Mutations in a minibinder against a PD(D/E)XK endonuclease domain-containing protein from Salibacterium

Target sequence: MAHKTAITGEVSELTVDRILLANGWQVSKPVVAEAYDRVVIDPANERRLKAQIKTMRVREDRDGALVIPATKGNGSPYTAEDCDLMIGVLGETIYVTETRGILEYWSDETTASQRWVSMEMPRPAGEMLVH

Starting binder sequence: MDELMRSLVEFLERAYRGSRFAALEGLLERAKRAESIEGFIRELEEEAERMKASGADEADPDGWNQLMSVLSFAEEIKKEGLTADELIEFFQ

Here is the predicted structure of the unmutated complex.
Amino acid sequence: MAHKTAITGEVSELTVDRILLANGWQVSKPVVAEAYDRVVIDPANERRLKAQIKTMRVREDRDGALVIPATKGNGSPYTAEDCDLMIGVLGETIYVTETRGILEYWSDETTASQRWVSMEMPRPAGEMLVH
Amino acid sequence: MDELMRSLVEFLERAYRGSRFAALEGLLERAKRAESIEGFIRELEEEAERMKASGADEADPDGWNQLMSVLSFAEEIKKEGLTADELIEFFQ
Repeated sequence: MAHKTAITGEVSELTVDRILLANGWQVSKPVVAEAYDRVVIDPANERRLKAQIKTMRVREDRDGALVIPATKGNGSPYTAEDCDLMIGVLGETIYVTETRGILEYWSDETTASQRWVSMEMPRPAGEMLVH
Repeated sequence: MDELMRSLVEFLERAYRGSRFAALEGLLERAKRAESIEGFIRELEEEAERMKASGADEADPDGWNQLMSVLSFAEEIKKEGLTADELIEFFQ
């Protein structure tokens, strides 16, 4: 159980790395354990931001709401002193929101890409259907 | 207060110490006055419905997120019979 949970977390981190890099972000990992998983640089503004990465949950019992968990191992939330961003991973999509010291970040399924910055692997140019 | 409700209160006390977020403080105080986990869940569900009906969830998204989080934690405690320590582990 603990081994499988650690693998899932590592897969989520690697998924974020892959998607961010493919979208032009710079990604660095701290040598020693920190309250954040990565330092990232947004290509749009060159801001250096500390990011915590979490596997998202889907609440089917709540109309498919998407949830980025943000509770630390001691029960307290990640704060802006811990990290600047919470990054949630759901399959092949990542969602980015600013850390605001709350226990979880919720969005409904249909507005998550409007409320949070969303990213996927870029599509090859010849596959777009709409011009 | 029933045993499951005590577990939720213990968890919220730990979370409040770490965040000091105003919406969580209010939820903690309400939880301390609740007699049963089932009654508290019903109270929070009714509030969530009122917030959606009035648009308050859009006006205060962080407050909405905290309400839904506490409701979610309460639901898992009721469903699984979790202690505060088990709840923390469950949501990691």

All structures and binding outcomes described here are computed predictions, not measurements.

Mutant 1. A15L+Q92R alters binder A15, which rests against target L103, and the terminal Q92, which hydrogen-bonds to the backbone of target K72. On this prediction, the pair would make binding weaker than in the parent (the best design so far, here the starting one). No reliable complex emerges. Leucine may crowd L103, or arginine may be repelled by K72.

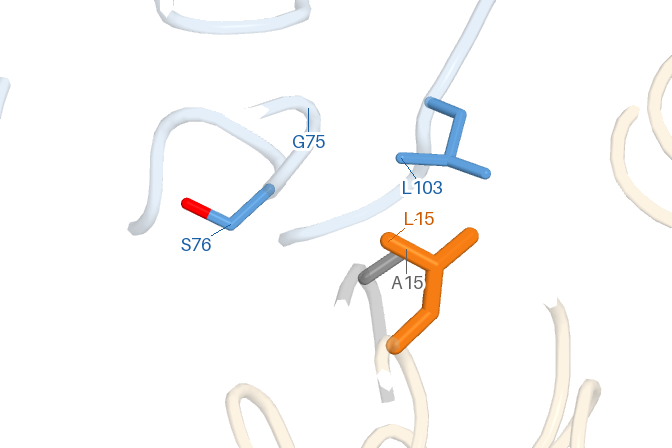
A15L near target G75, S76 and L103, with the old side chain gray, the new one orange and target residues blue. Each close-up shows one of several predicted models, with close polar atoms joined by dashes; the discussion ignores those that don't recur across predictions.

Mutant 2. F21Y adds a hydroxyl to a binder loop residue lying against target I102. The mutation should make binding about the same. Tyrosine keeps that contact, probably because the aromatic ring is preserved, and binder I88 also reaches target N74. The parent is retained.

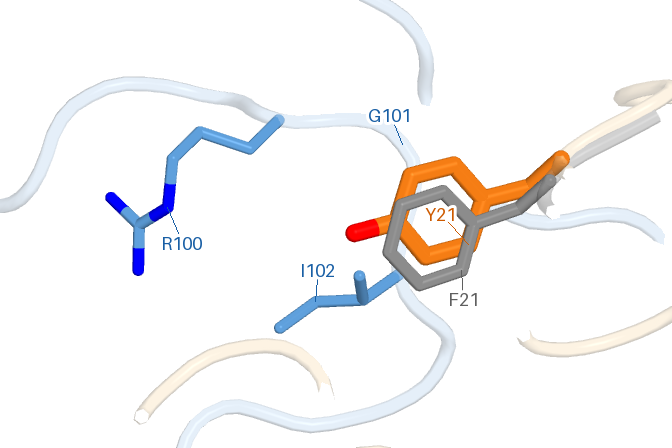
F21Y beside target R100, G101 and I102.

Mutant 3. A15I+S72Y replaces the alanine next to target L103 and a helix 4 serine that hydrogen-bonds to target R59. Introduced into this binder, the pair is a large predicted setback for binding. The binder cannot be placed with confidence. Both substitutions add bulk, and either could push the surfaces apart.

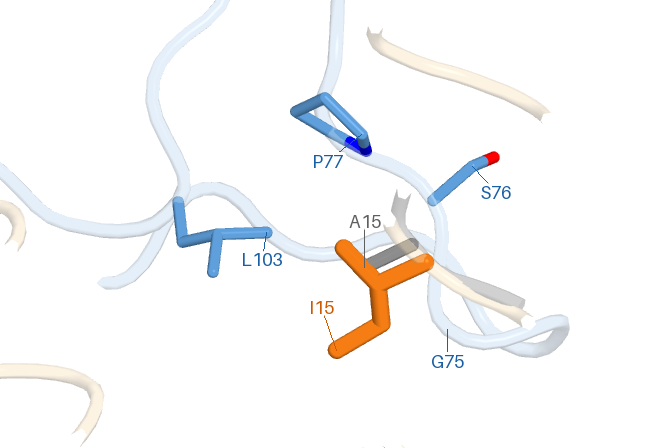
A15I with target G75, S76, P77 and L103.

Mutant 4. N65H changes a helix 4 asparagine that contacts target I102, Y105 and W106 and hydrogen-bonds to the W106 backbone. Set against the parent, it is predicted to underperform. The binding geometry becomes uncertain. A larger, rigid ring may be unable to make the backbone bond in the space available.

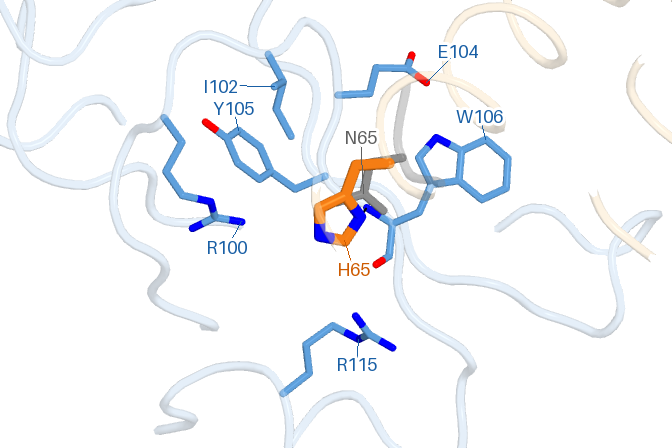
N65H among target R100, I102, E104, Y105, W106 and R115.

Mutant 5. L24M+S69D combines a helix 2 position that grazes target L103 with a helix 4 serine that touches and hydrogen-bonds to target E104. Per the model, it probably impairs recognition of the target severely. No dependable arrangement is found. Repulsion between the aspartate and E104 is plausible, although neither mutation is tested alone.

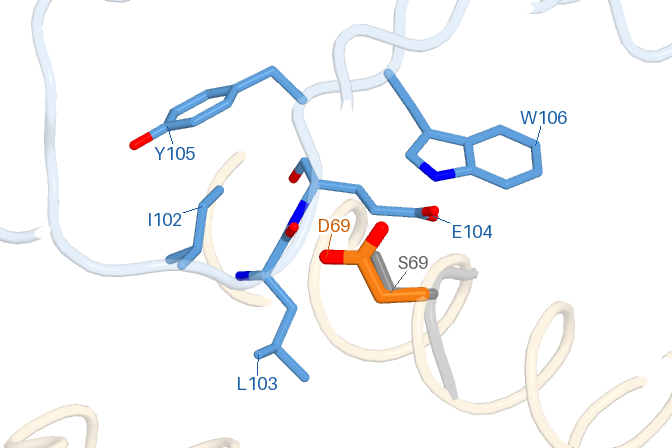
S69D, laid onto the parent's pose, with target residues I102 to W106.

Mutant 6. Q92S shortens the binder residue that hydrogen-bonds to the backbone of target K72. On this prediction, it would make binding essentially no different. Serine only brushes target T71, K72 and G73, while binder I88 picks up target N74. The terminal hydrogen bond thus seems dispensable, and the parent stands.

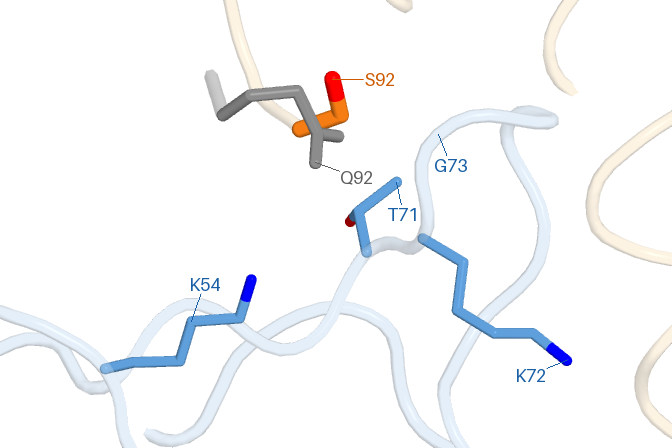
Q92S near target K54, T71, K72 and G73.

Mutant 7. M68S+I88V trims binder M68, which lies against target R62 and W106, and binder I88, which covers target G73 and G75. Adding the pair should make binding weaker. Valine still meets both glycines, while serine keeps W106 but loses R62. Less buried nonpolar surface is the likely cost, and either site could contribute.

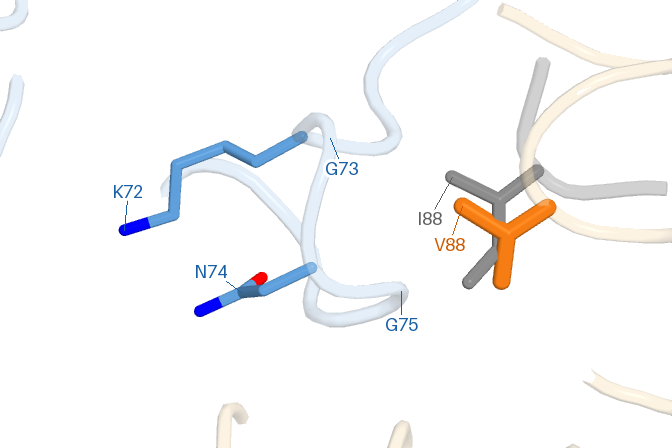
I88V against target K72, G73, N74 and G75.

Mutant 8. N65K replaces the binder asparagine bonded to the backbone of target W106. Introduced into this binder, it is a predicted setback for binding. The model gives no trustworthy complex. Lysine is probably too long to preserve the bond, and it brings positive charge near target R100 and R115.

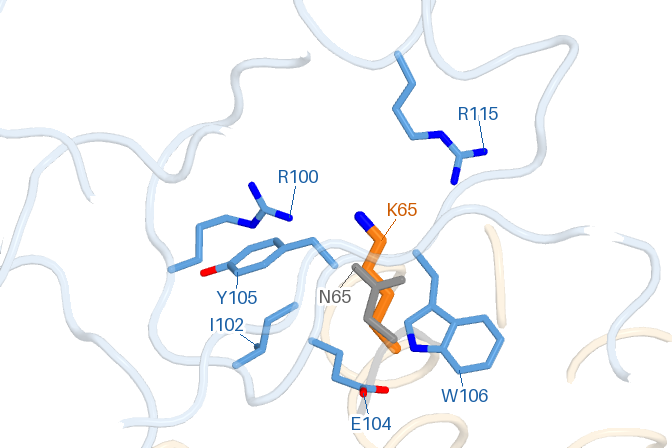
N65K with target R100, I102, W106 and R115.

Mutant 9. F11Y+N65R changes a helix 1 residue that lightly touches target G75 and L103, along with the asparagine at target I102, Y105 and W106. It is predicted to fall far behind the parent. The docking is again unresolved. Arginine plausibly shares lysine's problems of length and charge, though F11Y may also contribute.

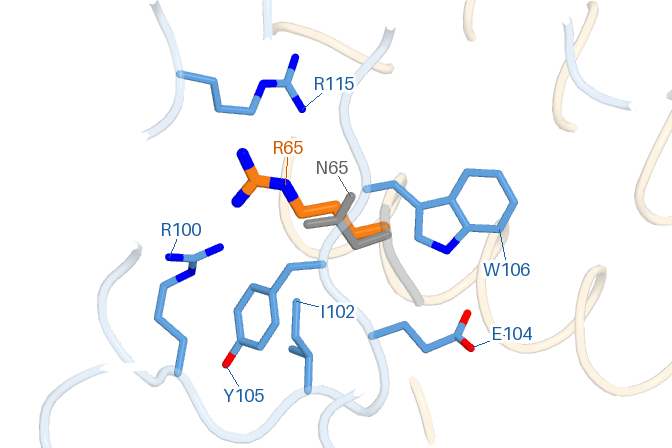
N65R among target R100, I102, Y105, W106 and R115.

Mutant 10. A15E+E45A alters the alanine against target L103 and a helix 3 glutamate with no stable target contact. Per the model, it probably impairs recognition greatly. No convincing complex results. A carboxylate would be poorly suited to the nonpolar L103. Every mutant enlarging binder A15 has fared worse, but each carries a second mutation.

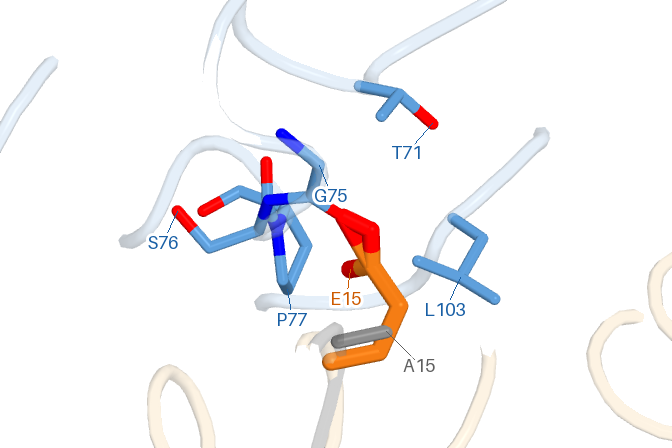
A15E near target T71, G75, S76, P77 and L103.

Mutant 11. E58Q neutralizes a binder loop residue that has no persistent partner on the target. On this prediction, it would leave binding about the same. Glutamine hydrogen-bonds to target R115, and binder I88 adds target N74. An exposed hydrogen bond may offer little over bonding to water. The mutation is not kept.

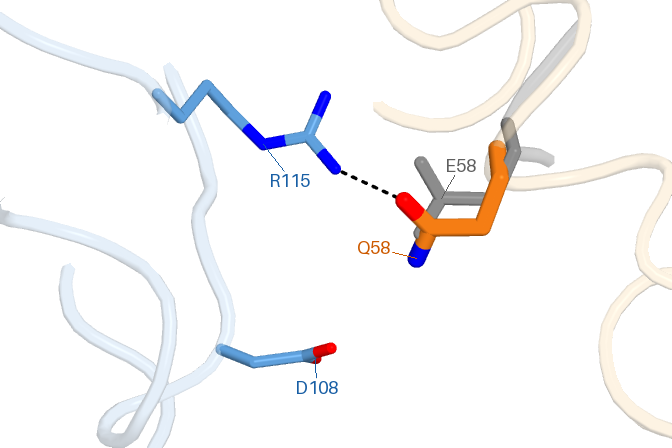
E58Q with target D108 and R115.

Mutant 12. E75H replaces a helix 4 glutamate that forms a salt bridge with target R62 while sitting near the like-charged target D61. The mutation should make binding weaker. Histidine only skims R62, though binder I88 gains target N74. Losing the salt bridge apparently outweighs any relief from repulsion by D61.

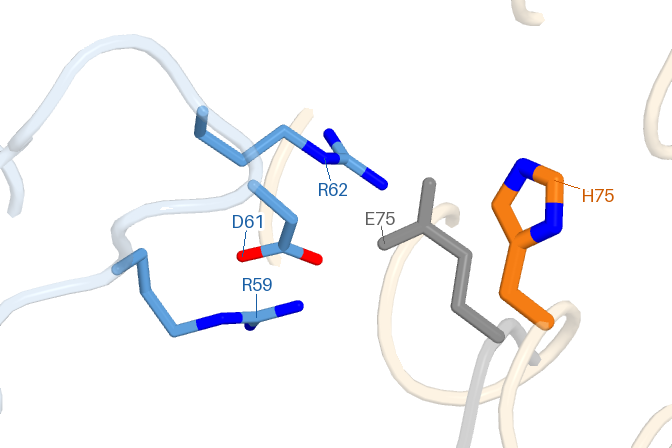
E75H facing target R59, D61 and R62.

Mutant 13. F73Y adds a hydroxyl to the helix 4 ring that rests on target L103 and E104. Introduced into this binder, it is a predicted improvement for binding. Tyrosine keeps both contacts, and target L103 now meets binder S69 in place of A15. The hydroxyl may suit this partly polar site, but the contacts do not clearly explain the gain. This mutant becomes the parent.

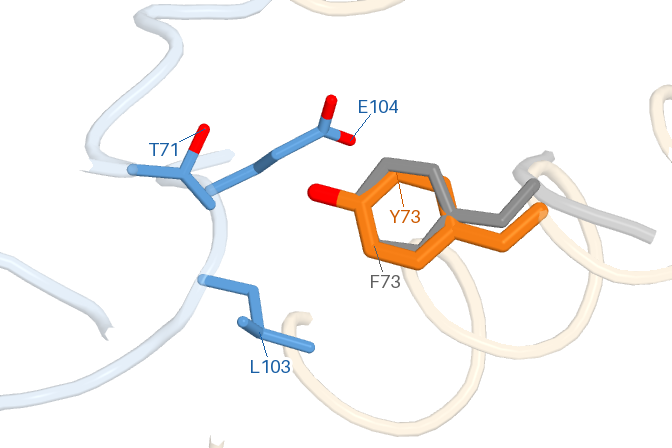
F73Y against target T71, L103 and E104.

Mutant 14. E75R reverses the charge of a binder residue that, in the new parent, forms salt bridges with target R59 and R62. It is predicted to underperform the parent by a wide margin. The binder's placement becomes unreliable, probably because attraction to both arginines turns into repulsion.

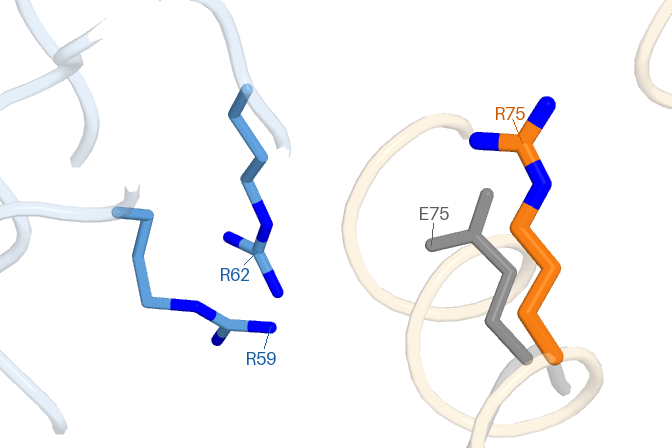
E75R beside target R59 and R62.

Mutant 15. G18N+E75K changes a helix 1 glycine that grazes target S76, P77 and T79, and the glutamate paired with target R59 and R62. Per the model, it probably impairs recognition. N18 touches and hydrogen-bonds to target S76, but K75 has no stable partner. Binder S72 gains a bond to target R62, while binder N65 loses target I102 and Y105, and M68 loses R62. The missing acid is the likelier cause, given mutants 12 and 14.

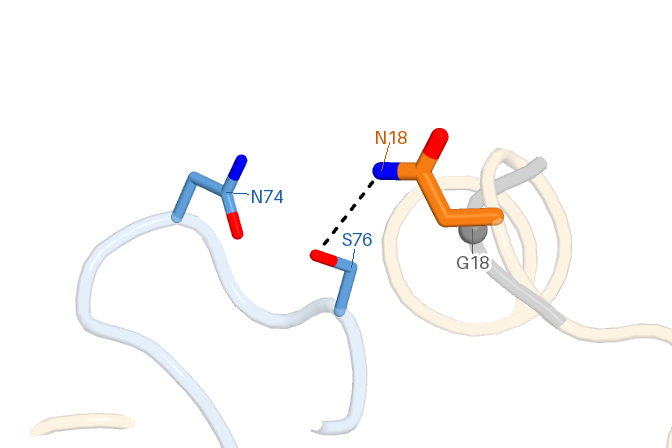
G18N with target N74 and S76.

Mutant 16. N65D puts a charge on the binder residue that contacts target I102, Y105 and W106. On this prediction, it would make binding much stronger. Aspartate keeps these contacts and the W106 backbone bond and adds a salt bridge to target R115, although binder S69 loses a hydrogen bond to target E104. It likely succeeds by matching asparagine's size while complementing the nearby positive charge. The parent is now F73Y+N65D.

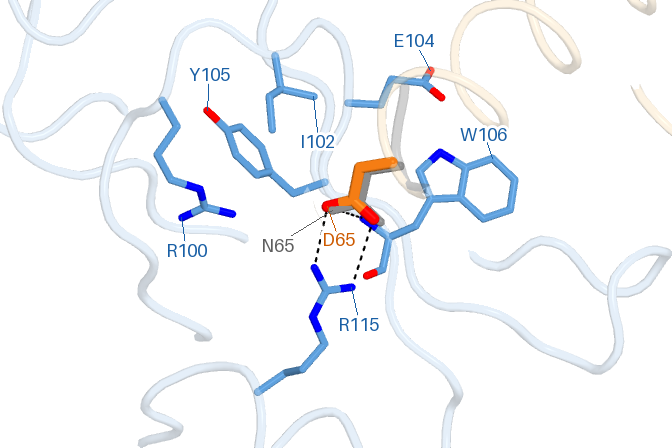
N65D among target R100, I102, Y105, W106 and R115.

Mutant 17. L71F enlarges a helix 4 residue that just reaches target R62. Adding it should make binding about the same. The ring settles against R62, but that arginine's salt bridge with binder E45, present in this parent, disappears. The two effects may cancel, and the parent is unchanged.

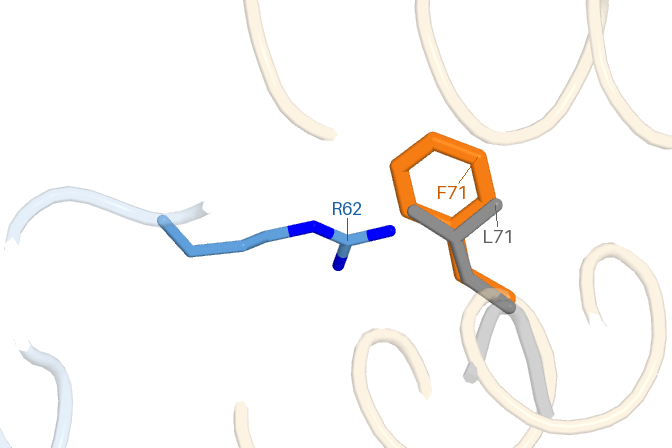
L71F next to target R62.

Mutant 18. P61L replaces a proline at the start of helix 4 that lightly contacts target R115. Introduced into this binder, it is a predicted setback for binding. Leucine lies against R115, binder D65 gains a salt bridge with target R100, and binder Q92 bonds to the target G73 backbone, but binder D62 loses target I102. Proline's rigidity may help position the helix; the contacts alone do not account for the result.

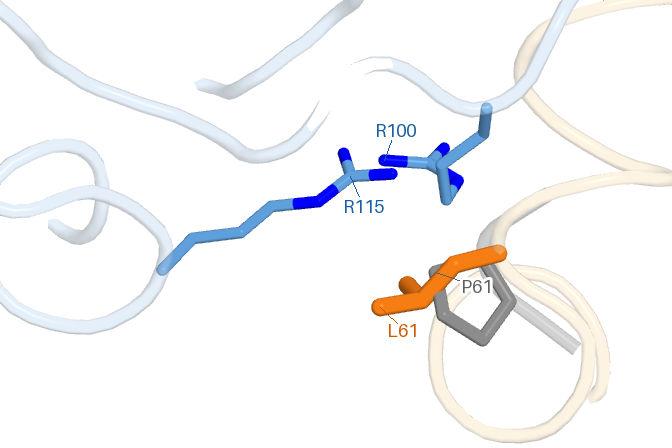
P61L near target R100 and R115.

Mutant 19. S19N+D65S changes a binder loop serine that now only grazes target P77, and the aspartate bonded to target W106 and R115. It is predicted to outperform the parent. N19 contacts target P77, T79 and G101 and hydrogen-bonds to the G101 backbone. S65 keeps its contact and backbone bond with W106 but gives up I102, Y105 and R115. Binder S69 and Y73 gain hydrogen bonds to target E104, while S69 loses L103 and the E104 backbone, and binder F11 loses target G75. The new bonds may outweigh the lost salt bridge, but neither mutation can be credited separately. Both are kept.

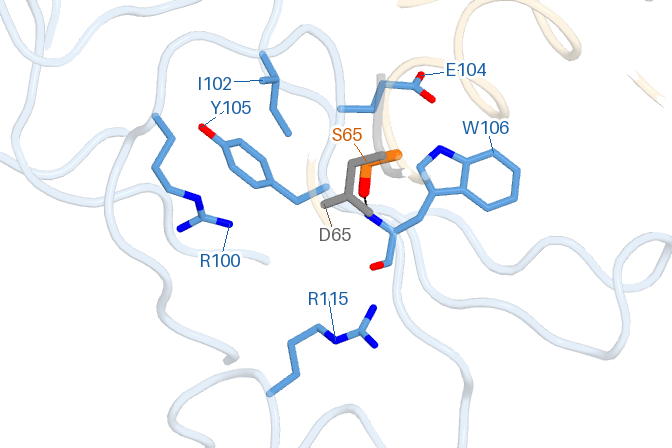
D65S with target R100, I102, E104, Y105, W106 and R115.

The best design overall is S19N+N65S+F73Y relative to the start, with a confidently modelled interface and far better predicted binding.

Final binder sequence: MDELMRSLVEFLERAYRGNRFAALEGLLERAKRAESIEGFIRELEEEAERMKASGADEADPDGWSQLMSVLSYAEEIKKEGLTADELIEFFQ

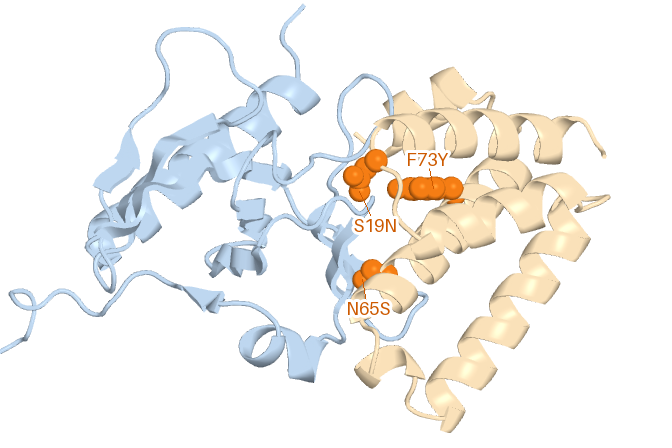
The final complex, with the target pale blue, the binder pale orange and side chains that differ from the start as orange spheres.

The predictions favor a binder that lays helix 4 along target I102 to W106. Binder position 65 needs a compact side chain that hydrogen-bonds to the W106 backbone. Aspartate improves on asparagine and pairs with target R115, while serine serves well alongside N19, which bonds to the target G101 backbone. At binder position 73, tyrosine is preferred to phenylalanine against target L103 and E104, and position 21 accepts either ring against target I102.

Acidic residues suit the flanking arginines: binder E75 pairs with target R59 and R62, and binder D62 with target R100. The predictions also favor keeping binder P61 and, less certainly because the evidence comes from double mutants, small residues at 15, 69 and 72 and nonpolar bulk at 68 and 88. They argue against histidine, lysine or arginine at 65 and against removing the acid at 75. Peripheral contacts at binder positions 58, 71 and 92 can be gained or lost with little predicted effect.